# Tuning a nanobody against a ribbon-helix-helix protein

A tryptophan on one of the target's helices is the landmark of this site, with nonpolar side chains nearby and arginines farther out. The target is a ribbon-helix-helix domain-containing protein from an Azospirillum species, and the binder is a 126-residue nanobody (VHH).

Target sequence: MHTGITDLPAPVDTTIRNVTIRGMRTSMRLENEYWDALDEASEKLGTTWGELLNRICTAAQQHHPDLSYSRAVRVWAVRWFRDQVADAERRARRRAAAQ

Starting nanobody: QVQLVESGGGLVQAGGSLRLSCAASGNIDLIYDVGWYRQTPGSQRELVATIERGGNGKAGNTNYVDSVKGRFTISGDNAKNTVYLQMSSLKPEDTAVYYCNLYGYNLEGFGYEDYWGQGTQVTVSS

The two are predicted to dock like this:
């Protein structure tokens, strides 16, 4: 199986989900890879994708009010996976220091 | 927002025992590990022991610096958000300020972060 760029359907494959952000119902269209990222992250965080999305967007509005909600979610998703790599390296260093 | 409070330090004679506690409060989305570090004046803070969060009913992995192996035991109580360091067979060279450290993830913060307590003094007299 291939998981690289050549295996993606057209990069425009998107899904709309109904969301509630700060008590207001709306909809959001994201590329399916970002919805998959939210679903995976919410499982690891012990929450639902909708609650996770609301937390991301609420925090983004407080600190970056000119950033659209969908842009905030995409940026968060990239940082989430980048942080997983850095975390694994940091945890390895912490275990080695106990030697 | 996340706070760690150490307790249980004090003065004890060589050969004695102490139990340190580290209570965590505040919102932390994931806790990866908690550890104890110690520091003497003029030296860098050094690792003493860590415990990783166990999952799916597994016990968390523990790690110790060689100088405390067999004498110190780190353990956790997830229900109380508390980690303990049981110190036995204490030696004067164990005299230091002991700091609790928590490494975890906070979505509203900066992601993966280290949190530190203010420290508790342990003094072992000869």

All structures and outcomes here come from computation, and none from experiment. Numbering runs sequentially along each chain and follows no antibody scheme.

The landmark is target W76. In the starting model, the binder's CDR3 loop meets it with Y105 and L107. Binder D29 and E108 form salt bridges with target R55, while binder D33 and D114 pair with target R94. Each mutant is made from, and compared with, the best design so far, called the working design.

## 1. L30R

In the L30R mutant, the predicted interaction with the target is greatly weakened. Binder L30, in CDR1, rests against target K44 and L45, whereas the arginine mutant cannot be placed reliably. A plausible cause is that a positive charge now sits beside a lysine, where leucine offers a neutral surface. The mutation is dropped.

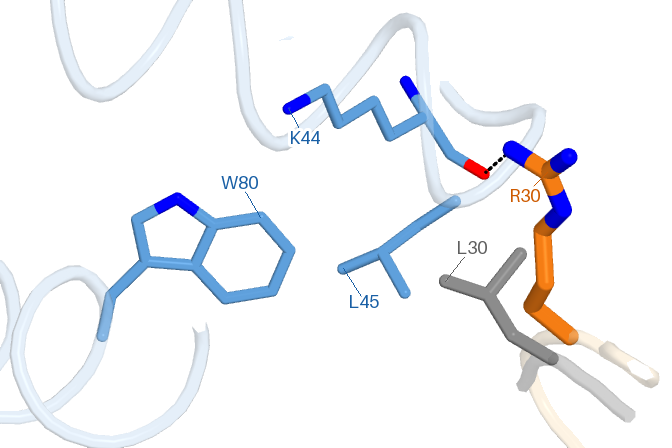
L30R, with the old side chain in gray, the new one in orange and target K44, L45 and W80 in blue. Throughout, dashed lines are the polar contacts of just the one model drawn; the text counts only contacts that most of the models share.

## 2. G111F

The modelled grip of the G111F mutant on the target loosens sharply. Binder G111, in CDR3, has no consistent target contact, and the mutant gives no dependable complex, so contacts do not explain the loss. Glycine allows backbone angles and tight spaces that phenylalanine does not, and the loop may need that freedom. Glycine stays.

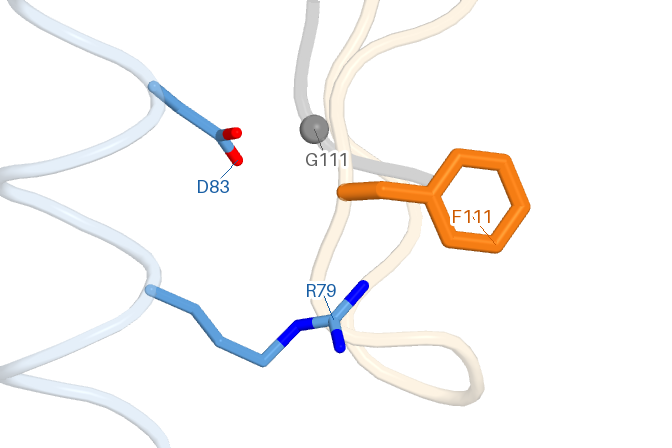
G111F beside target R79 and D83.

## 3. N101Y

As a result of N101Y, predicted affinity toward the target falls. Binder N101, in CDR3, hydrogen-bonds to target R94, but with tyrosine the binding geometry becomes uncertain. Tyrosine can also accept a hydrogen bond, though its ring carries the oxygen much farther out and may not fit where the small amide does. The working design is unchanged.

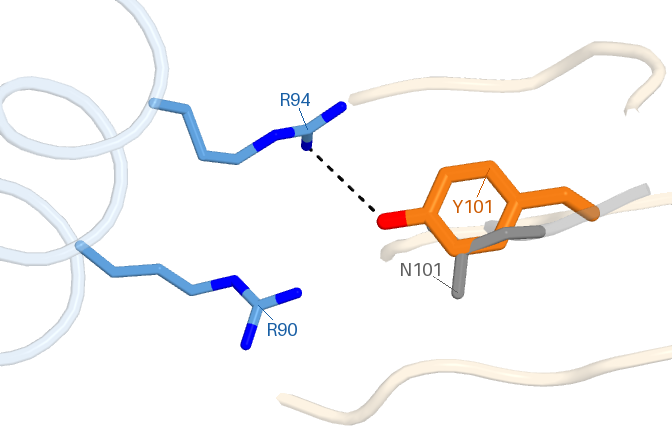
N101Y with target R90 and R94.

## 4. Y105W

For the Y105W mutant, the computed verdict is a severely impaired binder. Binder Y105 lies against target L45 and W80 and hydrogen-bonds to target W76. No trustworthy arrangement emerges for the mutant. Tryptophan is still aromatic, but it is wider and lacks the hydroxyl, so it may disturb both the fit and the bond. Tyrosine is retained.

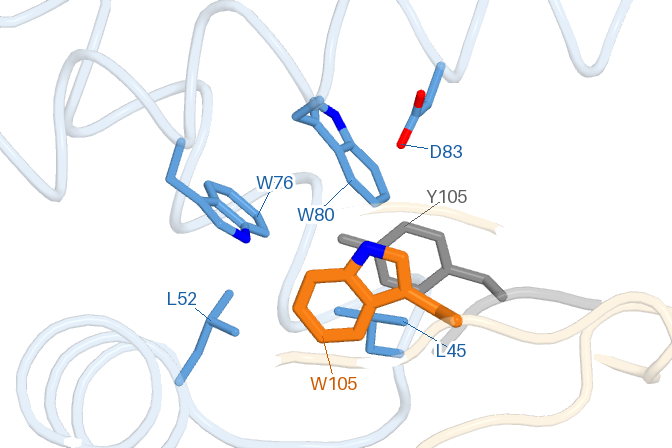
Y105W among target L45, L52, W76, W80 and D83.

## 5. F110W

The complex bearing F110W is predicted to be tighter than that of the working design. Binder F110, in CDR3, makes no lasting contact with the target. Tryptophan settles among target I56, A60, A72, V75, W76 and R79 and hydrogen-bonds to the backbone of I56. Its indole offers a broad nonpolar face and an NH donor that phenylalanine lacks, which probably suits this patch between helices.

Elsewhere, binder Y32 gains a hydrogen bond to target Q84, binder D33 gains a salt bridge to target R90, and binder L107 trades target I56 for L52. Binder L30 and Y103 lose touch with target L45 and R91, respectively. F110W enters the working design.

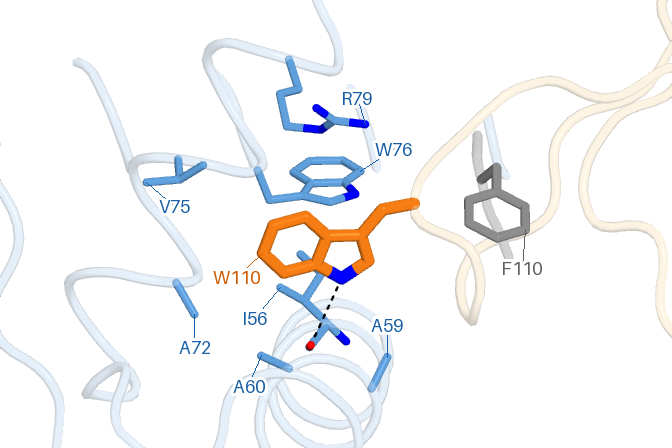
F110W, with the old binder laid onto the new pose, among target I56, A60, A72, V75, W76 and R79.

## 6. Y105L

In the Y105L mutant, the modelled interaction is much weaker. Leucine keeps a nonpolar side chain where tyrosine touches target L45 and W80, but that side chain cannot hydrogen-bond to target W76. The mutant has no well-defined placement. Taken with Y105W, this suggests that hydrophobicity alone is not enough here. The mutation is set aside.

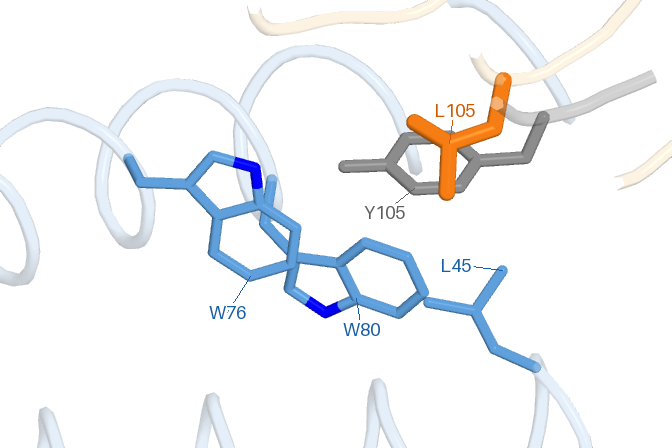
Y105L with target L45, W76 and W80.

## 7. E108G

The predicted grip of the E108G mutant loosens greatly. Binder E108, in CDR3, forms a salt bridge with target R55, and the glycine mutant yields no reliable complex. The mutation removes the charge and also makes the backbone more flexible, so either effect could be responsible. Glutamate stays.

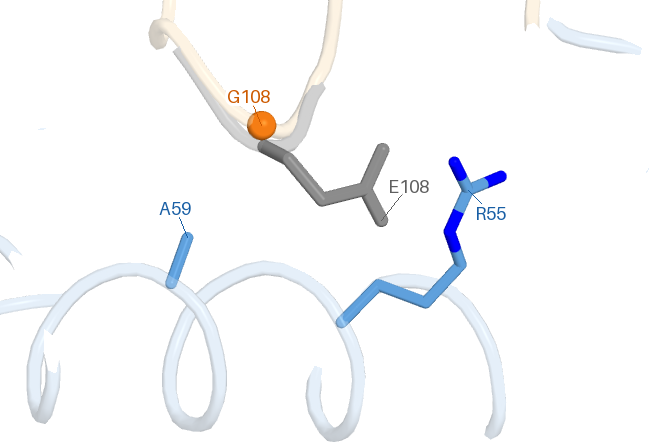
E108G beside target R55 and A59.

## 8. L107F

As a result of L107F, much of the predicted affinity is lost. Binder L107 nestles among target L52, R55 and W76. How the phenylalanine mutant would sit is unresolved, but a larger, rigid ring may crowd a space that accommodates branched leucine. The working design keeps L107.

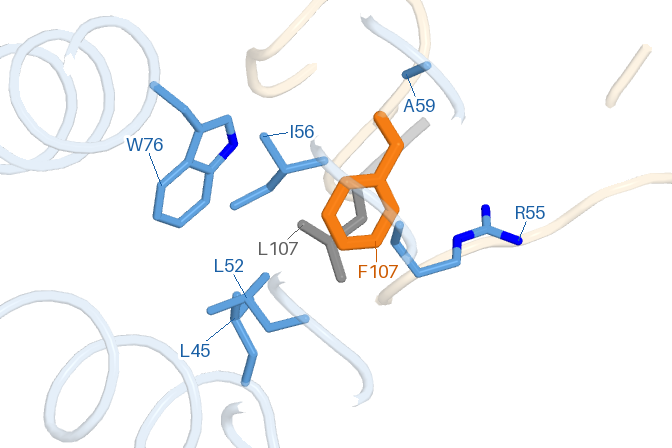
L107F among target L45, L52, R55, I56, A59 and W76.

## 9. D29Y

The computed verdict on D29Y is an impaired binder. Binder D29, in CDR1, forms a salt bridge with target R55. Tyrosine still reaches that arginine, lying against it and making a hydrogen bond, while binder L107 loses contact with target W76. The neutral contacts apparently fall short of replacing the charge pair. Aspartate is retained.

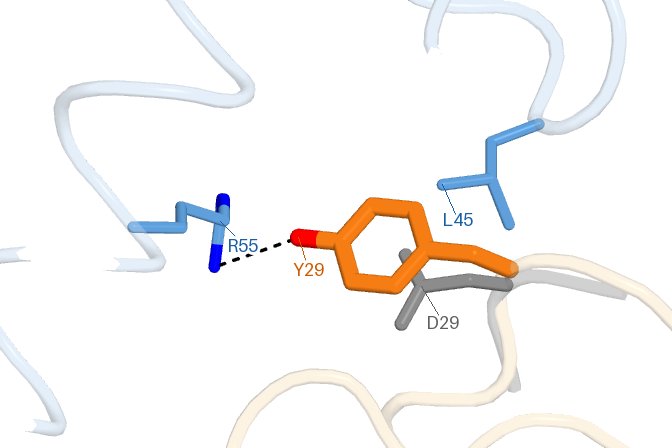
D29Y with target L45 and R55.

## 10. W110H

The complex bearing W110H is expected to be looser than that of the working design. Histidine holds on to none of the tryptophan's contacts, including the hydrogen bond to the backbone of target I56. Binder Y32 also loses hydrogen bonds to target K44 and Q84, and binder L107 leaves target L52, although binder L30 and Y112 gain contact with target L45 and D87, respectively.

Histidine can donate a hydrogen bond and phenylalanine is nonpolar, yet neither engages this patch. It seems to need both properties together with the reach of an indole. W110 stays.

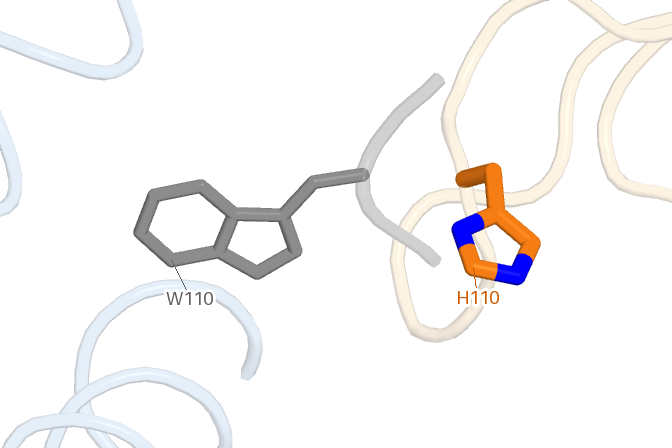
W110H, with the old binder laid onto the new pose and no target residue close enough to be drawn.

## 11. Y103R

In the Y103R mutant, the predicted interaction is strengthened. Binder Y103, in CDR3, lies against target D87 and R90. Arginine keeps only the R90 contact, bringing like charges together. Binder D33 also comes near the similarly charged target D87, binder E52 gains contact with target R91, and binder Y32 loses its hydrogen bond to target K44.

These contacts do not readily explain the gain. Arginines can stack when nearby acids offset their charge, but that is only a possibility here. Y103R joins F110W in the working design.

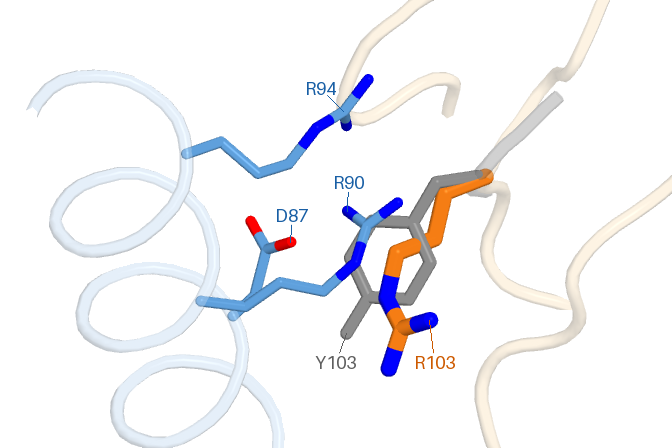
Y103R beside target D87, R90 and R94.

## 12. Y105V

The modelled grip of the Y105V mutant loosens severely. Valine still touches target W80 but loses target L45 and the hydrogen bond to target W76. Binder L30 parts from target K44, and binder D33 and R103 lose their salt bridge and packing with target R90, while binder W110 picks up target H64. All the replacements at position 105 point to a need for tyrosine's particular length, ring and hydroxyl. The mutation is dropped.

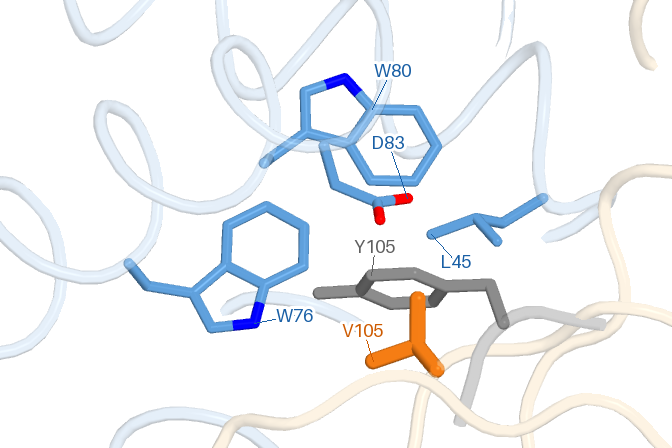
Y105V with target L45, W76, W80 and D83.

## 13. L107Q

As a result of L107Q, predicted affinity drops steeply. In the current working design, binder L107 touches target L45, L52, R55 and W76, and the glutamine mutant cannot be positioned with confidence. An amide probably pays to shed water in such nonpolar surroundings. Together with L107F, this suggests that both shape and hydrophobicity matter. Leucine stays.

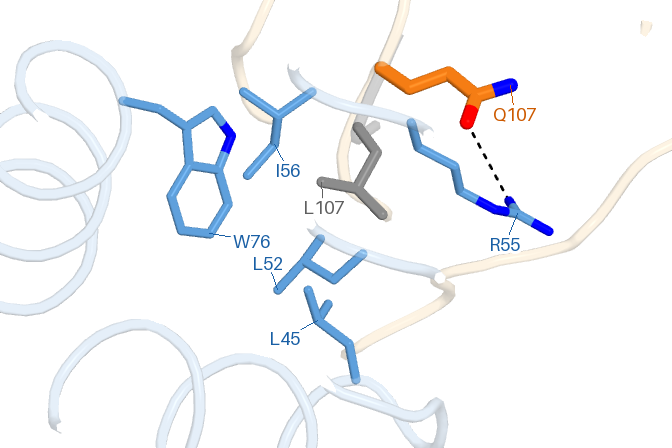
L107Q among target L45, L52, R55, I56 and W76.

## 14. T50Q

For T50Q, the computed verdict is a roughly equivalent binder. Binder T50, in CDR2, rests against target R94, and glutamine adds a hydrogen bond to that contact. Binder Y32 and R53 gain backbone hydrogen bonds with target R91, and binder W110 reaches target H64, but binder D114 loses its salt bridge to target R90. The gains and the loss may cancel. The working design keeps threonine.

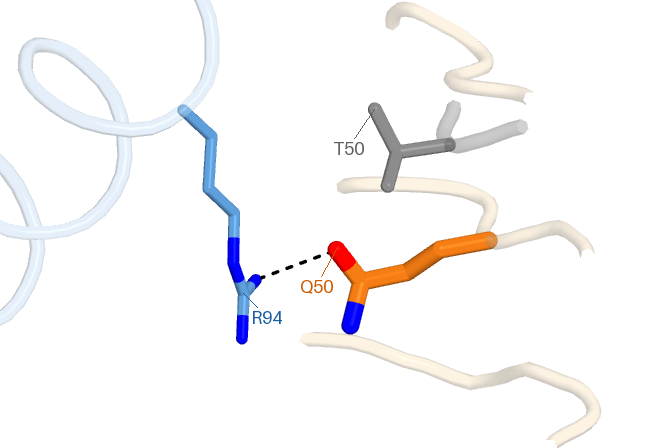
T50Q beside target R94.

## 15. D33E

The complex bearing D33E is predicted to be far looser than that of the working design. Binder D33, in CDR1, forms salt bridges with target R90 and R94. Glutamate preserves both and is no longer close to target D87, so the local contacts do not explain the loss.

Farther away, binder Y32 loses target Q84 and D87, and binder L30 loses target K44, while binder Y105 gains packing against target W76 and a hydrogen bond to target D83. The longer side chain may keep its salt bridges at the cost of displacing CDR1. Aspartate stays.

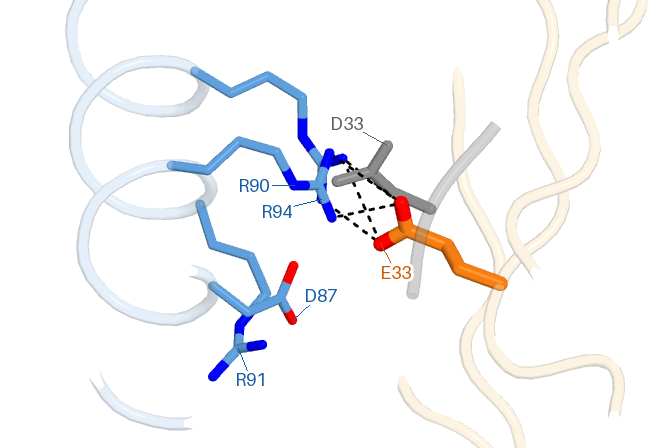
D33E with target D87, R90, R91 and R94.

## 16. L30Y

In the L30Y mutant, the modelled interaction is strengthened. Leucine touches target K44 and L45, whereas tyrosine touches only K44, so the contacts alone do not account for the improvement. An aromatic ring may lie favorably along the lysine side chain, without the repulsion suspected for L30R. L30Y is carried into the working design.

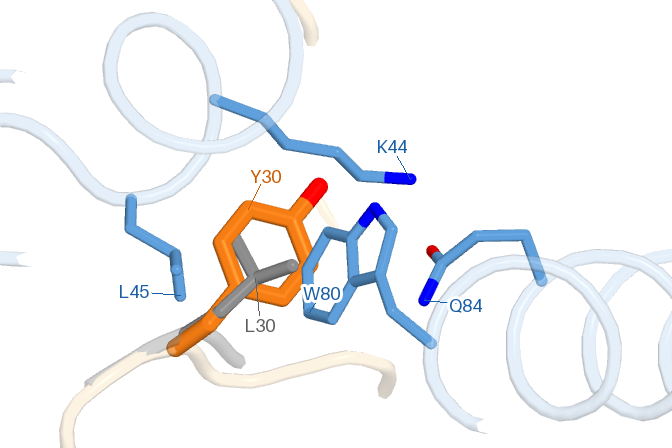
L30Y with target K44, L45, W80 and Q84.

## 17. D33L

The predicted grip of the D33L mutant loosens greatly. Leucine leans on target R94 but cannot form the aspartate's salt bridges to target R90 and R94. Binder T50 also loses target R94, while binder W110 gains target H64. Read alongside D33E, the result suggests that this position needs both a negative charge and a short side chain. The mutation is set aside.

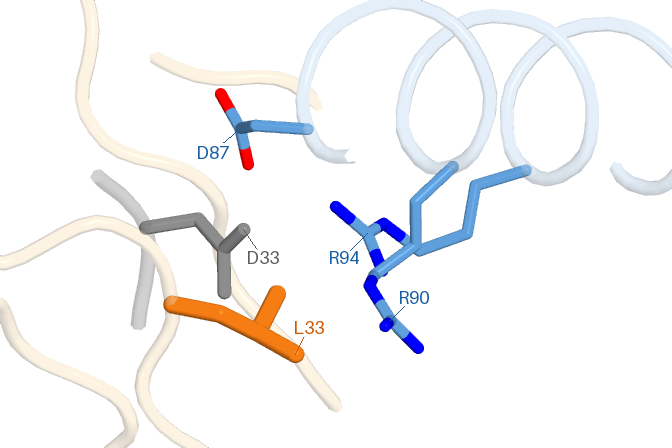
D33L beside target D87, R90 and R94.

## 18. D29L

As a result of D29L, a great deal of predicted affinity is lost. The salt bridge to target R55 disappears, and leucine only grazes target L45 and R55. Binder Y32 loses its bond to target Q84, and binder L107 loses target W76. New salt bridges from binder E52 and R103 to target R95 and D87, respectively, do not compensate, nor does contact between binder Y105 and target L45.

Charge again seems important at position 29, and D29Y may cost less because tyrosine can still hydrogen-bond to target R55. Aspartate is retained.

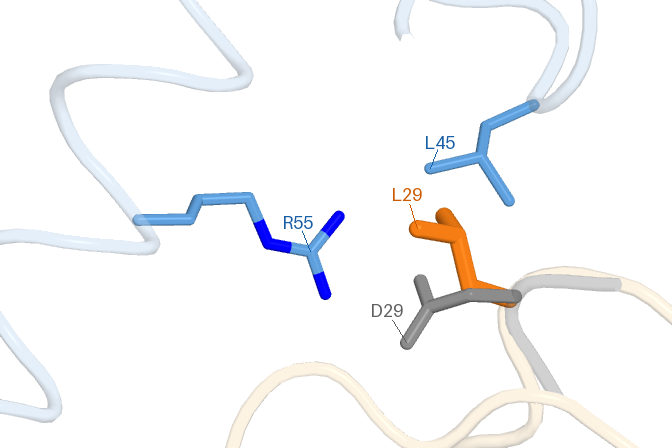
D29L with target L45 and R55.

## The final design

The best design overall carries L30Y, Y103R and F110W. It is predicted to bind far better than the starting nanobody, and its interface is modelled with confidence.

Final sequence: QVQLVESGGGLVQAGGSLRLSCAASGNIDYIYDVGWYRQTPGSQRELVATIERGGNGKAGNTNYVDSVKGRFTISGDNAKNTVYLQMSSLKPEDTAVYYCNLRGYNLEGWGYEDYWGQGTQVTVSS

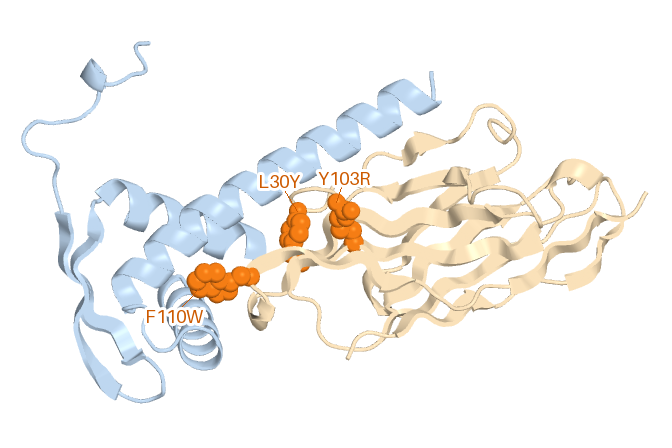
The whole final complex, with the target in pale blue, the binder in pale orange and the side chains changed by L30Y, Y103R and F110W as orange spheres.

## What this target wants from a binder

The predictions favor a closely fitted CDR3 around target W76. That means tryptophan at binder position 110 to cover the nonpolar patch and bond to the backbone of target I56, leucine at 107 against target L45, L52 and W76, and tyrosine at 105 to touch target W80 while bonding to W76.

Around this core, they favor acids facing the target's arginines: binder D29 and E108 for target R55, and the short binder D33 for target R90 and R94. They also prefer binder Y30 beside target K44 and binder R103 beside target R90, though the reasons are less clear. Binder position 50 accepts threonine or glutamine about equally.

The models argue against removing any of those acids or lengthening binder D33, putting a positive charge at binder position 30, placing bulky rings at 101, 107 or 111, or making 107 polar. Even conservative swaps such as D33E and Y105W carry large predicted costs, so side-chain length and shape appear to matter here as much as chemical class.